The target was a DNA-binding protein from Alphaproteobacteria.

Target sequence: MTRSEKAKQVRARLRAAGVQIKEVALELGVESSLVYGVLSGRLKGARGDSRRVAVRLGLVEERPLAERMSEALGRA

Starting minibinder: SEEELKKAQREIVEAIKNKDYKKLHKLLDDAEKLIKKEERKILEDIRESVKDEEEKFEKGEEDEEGIELAAEYAKDKLDEVIERAKQ

Computed backbone of the complex, before any changes:
Amino acid sequence: MTRSEKAKQVRARLRAAGVQIKEVALELGVESSLVYGVLSGRLKGARGDSRRVAVRLGLVEERPLAERMSEALGRA
Amino acid sequence: SEEELKKAQREIVEAIKNKDYKKLHKLLDDAEKLIKKEERKILEDIRESVKDEEEKFEKGEEDEEGIELAAEYAKDKLDEVIERAKQ
Repeated sequence: MTRSEKAKQVRARLRAAGVQIKEVALELGVESSLVYGVLSGRLKGARGDSRRVAVRLGLVEERPLAERMSEALGRA
Repeated sequence: SEEELKKAQREIVEAIKNKDYKKLHKLLDDAEKLIKKEERKILEDIRESVKDEEEKFEKGEEDEEGIELAAEYAKDKLDEVIERAKQ
């Protein structure tokens, strides 16, 4: 499933649950612009607060640190 | 004024829902004249959110949830501007 398809599913679930963007932002302690950016795909959620939002929303999977290091640094 | 801001808000939200992007961009340009310089980022954020949906529309992709979220975002942000204008 693509990131775009995941984002559409998340948006649909939030709408079906009656959850507004501003409510998500308040719950996560971030700016609403950041939440909208992650949901729209403008922010990929690679690092920092955008990653935390993307992971919390299920748009980005958490992977073990060792796996991420192997991908970033190559084999030692 | 507050009345002008409320009218602009209603027109912007309706333009987003109707996918009338030409009208929307004109309405946003006009709305910049009604708000303080420090708040113009809000209009730019709205413009960027709609640009994503406009691009999807041009590809023939339907994303009604995305349109509704963009309209909700625009309404909520302009509510903040209107409330501050009531001070």

The structures and binding effects described here, however plausible, were computed and not measured.

## K56Y

Binder Lys56, in helix 3, sat close to the like charge of target Arg11. With K56Y, the binder was predicted to hold the target more loosely than the starting design, which remained the reference (the best design so far). The mutant had no reliable pose, so contacts could not explain why removing an apparent repulsion hurt.

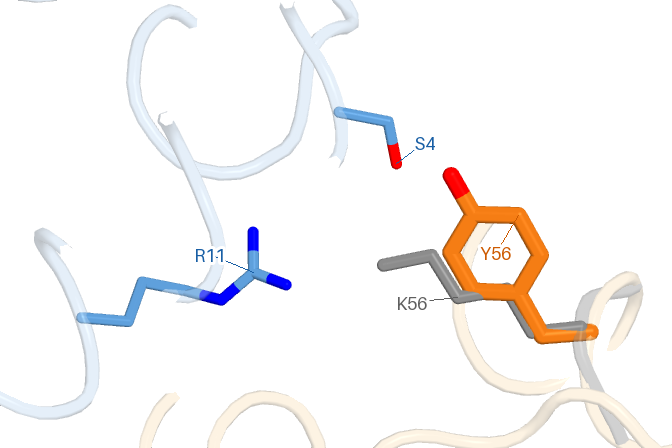
K56Y overlaid on the reference pose, with the old side chain gray, the new one orange, and target Ser4 and Arg11 blue. Only one of the repeated predictions is pictured each time, with dashes for its possible hydrogen bonds; the text goes by what most predictions agree on, which may be fewer bonds.

## D63W and E72K

Binder Asp63, in a loop, formed a salt bridge with target Arg11, while Glu72, in helix 4, lay against target Gln20 and hydrogen-bonded to the Ile21 backbone. Combining D63W and E72K gave a looser predicted binder than the reference. No dependable pose emerged. Losing two acids near a basic surface may have hurt, but neither change was isolated.

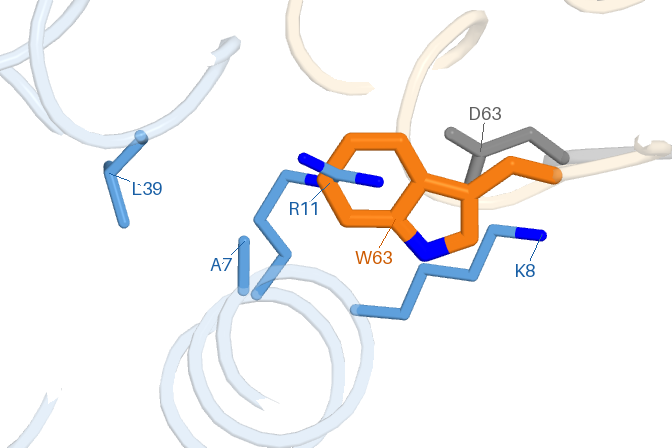
D63W overlaid on the reference pose, with target Ala7, Lys8, Arg11 and Leu39.

## D63N

D63N neutralized the loop aspartate that paired with target Arg11. It left the modelled binder about as sticky as the reference and was not kept. The pose shifted: Asn63 only grazed target Ser4, while binder Glu65 and Glu72 formed salt bridges with Arg11, probably making up for the lost pair.

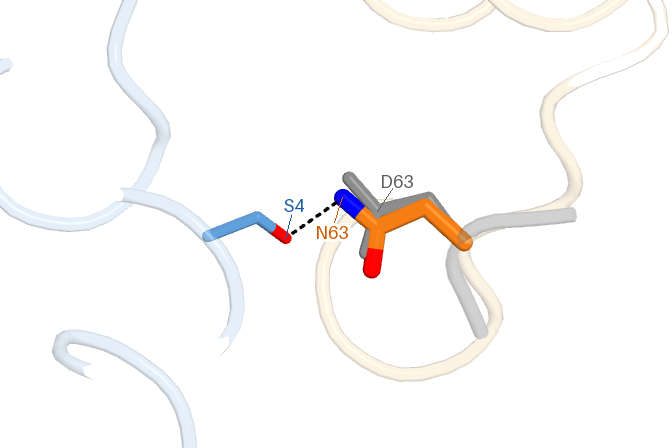
D63N beside target Ser4, with the old binder overlaid on the new pose.

## L69D

Binder Leu69, in helix 4, rested against target Arg11 and Ile21. With L69D, the mutant was expected to bind more loosely than the reference. It could not be placed with confidence. A short, charged side chain probably could not replace leucine's nonpolar packing, even with an arginine nearby.

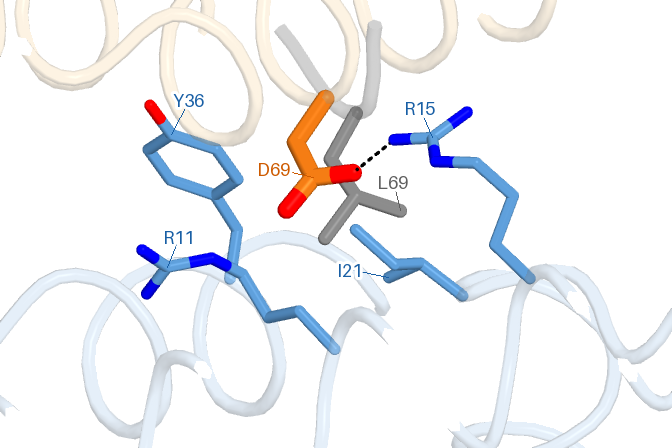
L69D with target Arg11, Arg15, Ile21 and Tyr36.

## Y73N

Y73N replaced the helix 4 tyrosine that lay against target Ser32, Ser33 and Tyr36. The result was computed to be a looser binder than the reference. Its position on the target was uncertain, perhaps because a small amide lacked the packing surface of a ring.

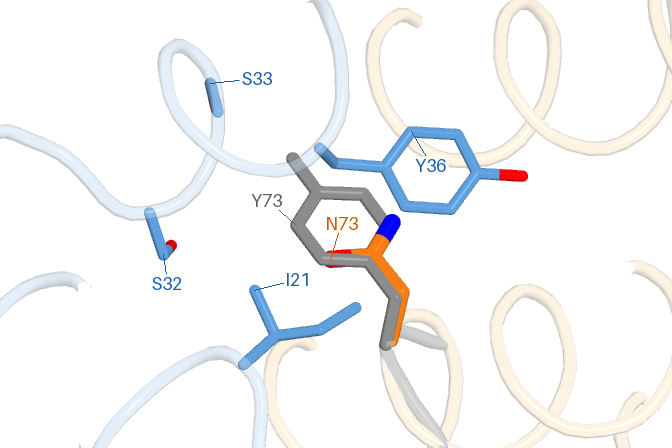
Y73N overlaid on the reference pose, with target Ser32, Ser33 and Tyr36.

## L69N

L69N put a neutral amide in place of the leucine touching target Arg11 and Ile21. Predicted binding was looser than for the reference, and no convincing pose was found. Since both aspartate and asparagine fell short, lost hydrophobic bulk was a likelier cause than charge alone.

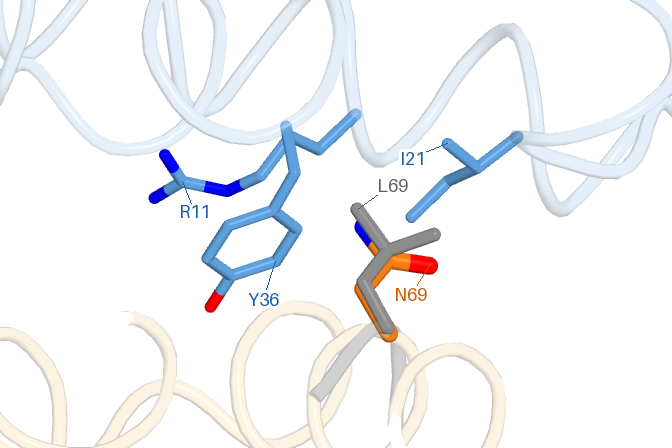
L69N overlaid on the reference pose, with target Arg11, Ile21 and Tyr36.

## Y73H

Y73H put a smaller ring where tyrosine met target Ser32, Ser33 and Tyr36. This mutant was predicted to bind more tightly and became the reference. His73 packed against Ser33 and Tyr36 and added a hydrogen bond to Ser33.

The pose also shifted. Binder Asp45 reached target Ser33, Glu48 paired with target Arg42, and Glu65 gained a backbone hydrogen bond with target Arg11. Binder Ser49 lost its contact with Tyr36, and Arg11 lost both its bridge to binder Asp63 and its unfavorable neighbor, binder Lys56. Histidine may have suited the site by combining a flat face with a well-placed polar nitrogen.

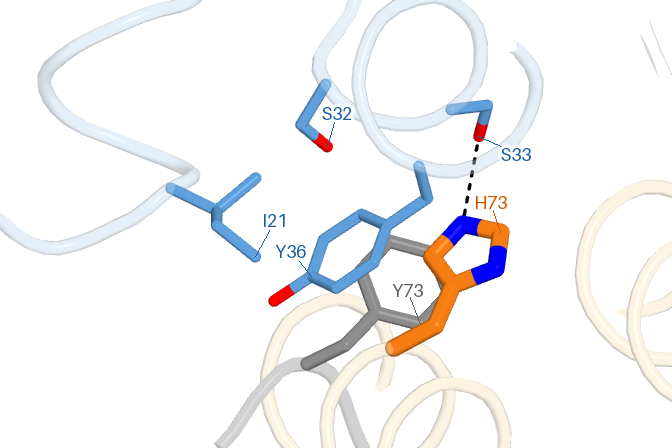
Y73H with target Ile21, Ser32, Ser33 and Tyr36.

## E65D

Binder Glu65, in helix 4, touched target Lys8 and held Arg11 through a salt bridge and a backbone hydrogen bond. Shortening it with E65D produced a tighter predicted binder, which became the reference. Asp65 made the same contacts, so they did not explain the gain, though a shorter acid may have had less flexibility to lose on binding.

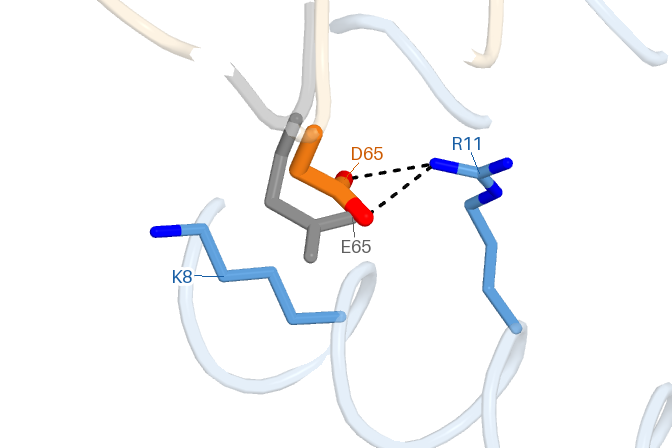
E65D with target Lys8 and Arg11.

## H73D

H73D replaced the histidine that hydrogen-bonded to target Ser33 and leaned on Tyr36. It rendered the modelled binder far less sticky than the reference. No trustworthy pose remained. As with asparagine earlier, a small polar group seemed a poor substitute for a ring.

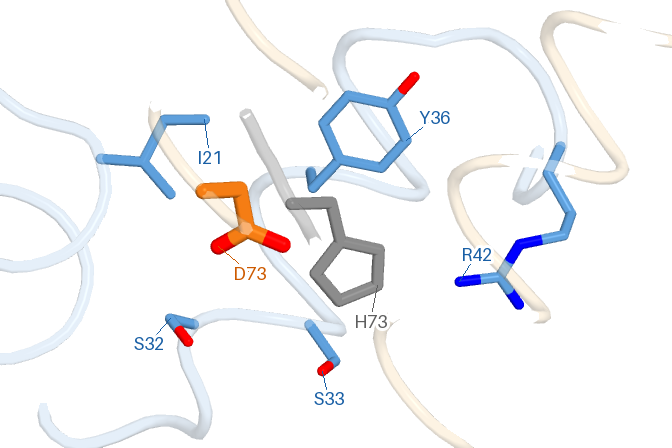
H73D with target Ser32, Ser33, Tyr36 and Arg42.

## E61K and L69D

Binder Glu61, in a loop, had no lasting target contact, whereas Leu69 now nestled among target Arg11, Tyr36, Leu39 and Ser40. With E61K and L69D together, predicted binding was far looser than for the reference. The pose was unresolved. L69D was the likelier culprit, having hurt on its own before, but the contribution of E61K was unknown.

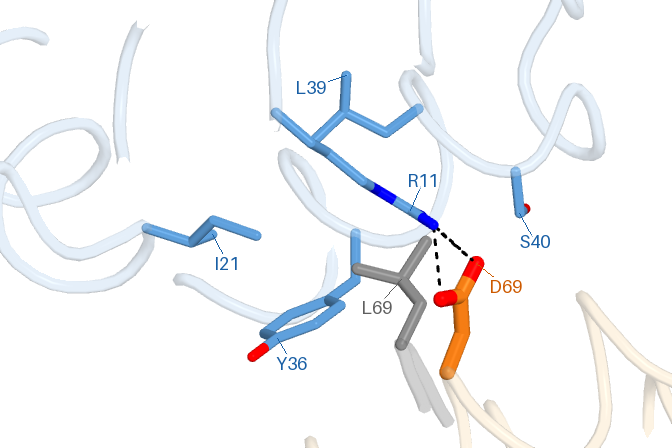
L69D with target Arg11, Tyr36, Leu39 and Ser40.

## H73Y

H73Y restored the original tyrosine where histidine contacted target Ser33 and Tyr36. The mutant was computed to be a far looser binder than the reference. It had no reliable placement, suggesting that the larger ring could not reproduce histidine's fit and hydrogen bond. It differed from the starting design only by E65D, so the benefit of that change may have depended on His73.

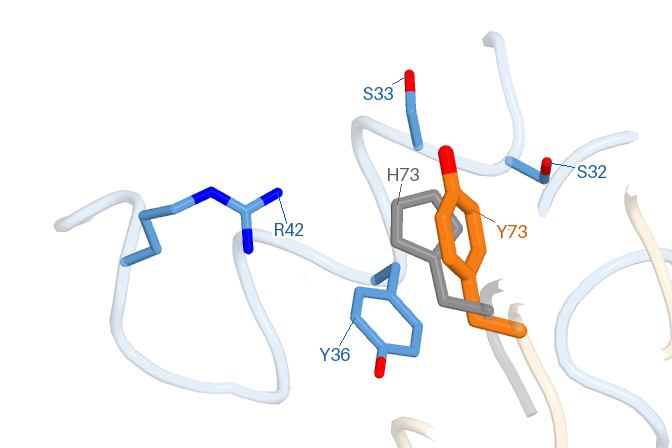
H73Y with target Ser32, Ser33, Tyr36 and Arg42.

## S49Y

Binder Ser49, in helix 3, only brushed target Arg42. Enlarging it with S49Y was predicted to make the binder less sticky than the reference. Yet Tyr49 lay against target Tyr36 and Ser40, and binder Asp63 gained a salt bridge with target Lys8. The contacts did not account for the loss, a reminder that adding them need not improve a design.

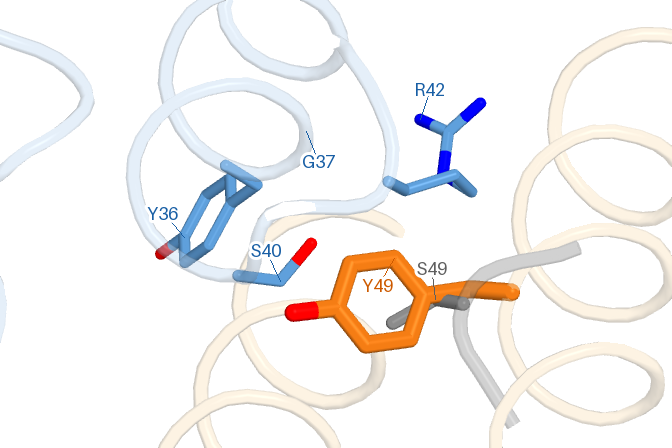
S49Y with target Tyr36, Gly37, Ser40 and Arg42.

## D65K and E72F

Binder Asp65 and Glu72 both formed salt bridges with target Arg11; the former also touched target Lys8, and the latter hydrogen-bonded to target Tyr36. With D65K and E72F, the mutant was expected to bind far more loosely than the reference. No clear pose emerged. The pair removed both acids and put a positive charge near basic residues, a plausible cause that could not be assigned to either change alone.

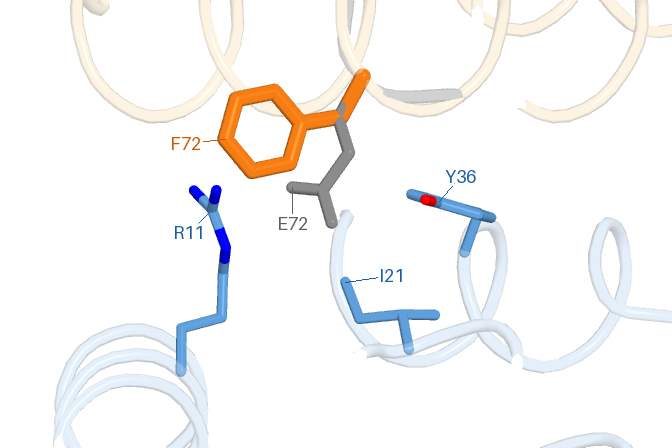
E72F overlaid on the reference pose, with target Arg11, Ile21 and Tyr36.

## K19R and L24V

Neither binder Lys19, in a loop, nor Leu24, in helix 2, consistently touched the target. K19R and L24V together gave a tighter predicted binder, and both were carried forward. The new residues also stayed off the interface, but binder Lys56 gained a hydrogen bond to the target Ser40 backbone, and Asp63 paired with target Lys8. The effect was presumably indirect, and the two changes were not separated.

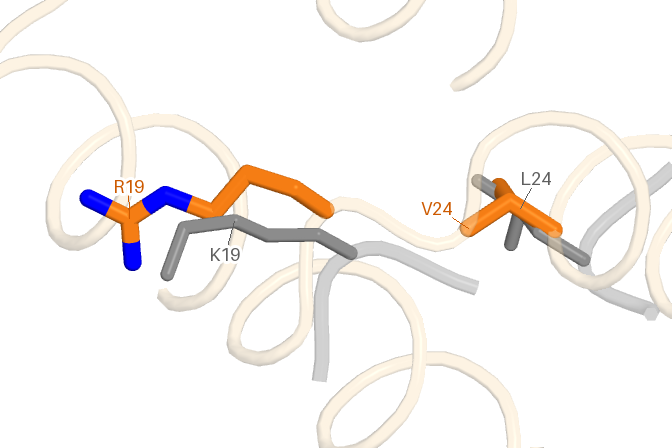
K19R and L24V, with no target residue close enough to draw.

## I42K

I42K changed a helix 3 isoleucine that had no regular contact with the target. It made the modelled binder stickier, and this mutant became the reference. Binder Lys42 did not engage the target either. The only new interaction brought binder Glu80 near the like charge of target Glu31, leaving the gain unexplained.

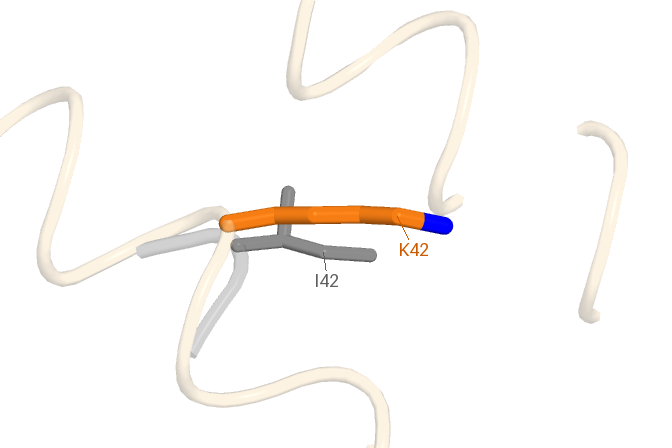
I42K, with no target residue near enough to show.

## D65W and E72S

Binder Asp65 and Glu72 still paired with target Arg11 and touched target Lys8 and Tyr36, respectively. With D65W and E72S, predicted binding was looser than for the reference. Trp65 spread over target Ala7, Lys8, Arg11 and Leu39, and Ser72 hydrogen-bonded to Arg11 and Tyr36. Binder Lys56 lost its bond to target Ser40, and Leu69 no longer touched Arg11. The pair's new contacts apparently did not repay these losses and the missing salt bridges.

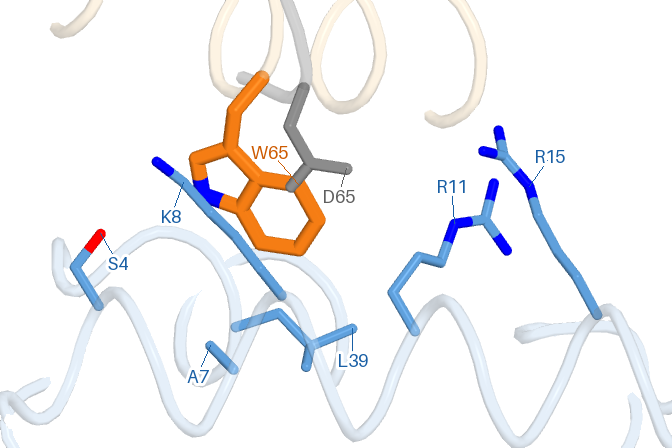
D65W with target Ala7, Lys8, Arg11 and Leu39.

## D52T

Binder Asp52, in helix 3, rested against target Arg42. The D52T mutant was computed to be about as tight a binder as the reference and was not kept. Thr52 retained the contact, and binder Glu48 gained packing against Arg42, suggesting that a charge at position 52 was dispensable.

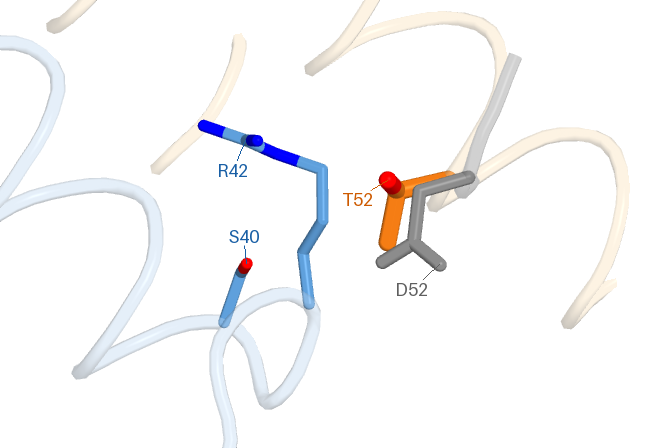
D52T with target Ser40 and Arg42.

## The resulting design

The best design carried K19R, L24V, I42K, E65D and Y73H. It was predicted to bind far more tightly than the starting design, with a confidently modelled interface.

Final sequence: SEEELKKAQREIVEAIKNRDYKKVHKLLDDAEKLIKKEERKKLEDIRESVKDEEEKFEKGEEDEDGIELAAEHAKDKLDEVIERAKQ

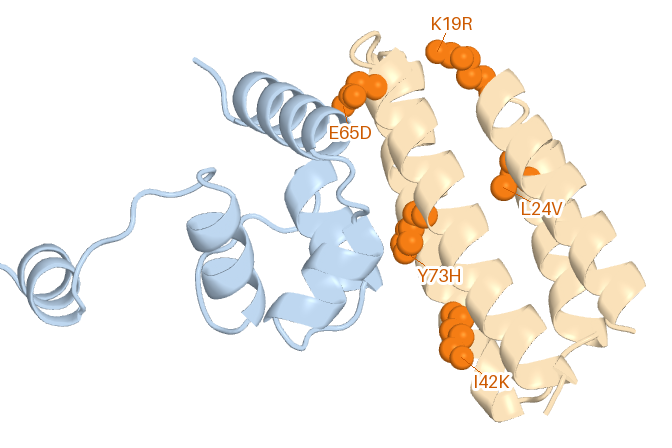
The final complex, with the target pale blue, the binder pale orange, and side chains that differ from the start as orange spheres.

## What the predictions favored

The predictions favored an interface carried by binder helix 4. Position 69 did best with hydrophobic leucine, set against target Arg11, Tyr36, Leu39 and Ser40. At position 73, histidine packed against target Tyr36 and hydrogen-bonded to Ser33, outperforming tyrosine, asparagine and aspartate. Acids at 65 and 72 held target Arg11, with aspartate preferred at 65 alongside His73, though Glu72 was never changed alone.

Around this center, binder Glu48, Asp63 and Lys77 paired with target Arg42, Lys8 and Glu31, respectively. Small neutral replacements were tolerated at 52 and, in the starting design, at 63, and some changes away from the interface helped for unclear reasons. The predictions argued against small polar residues at 69, tyrosine at 49 or 56, and stripping away the acids around target Arg11.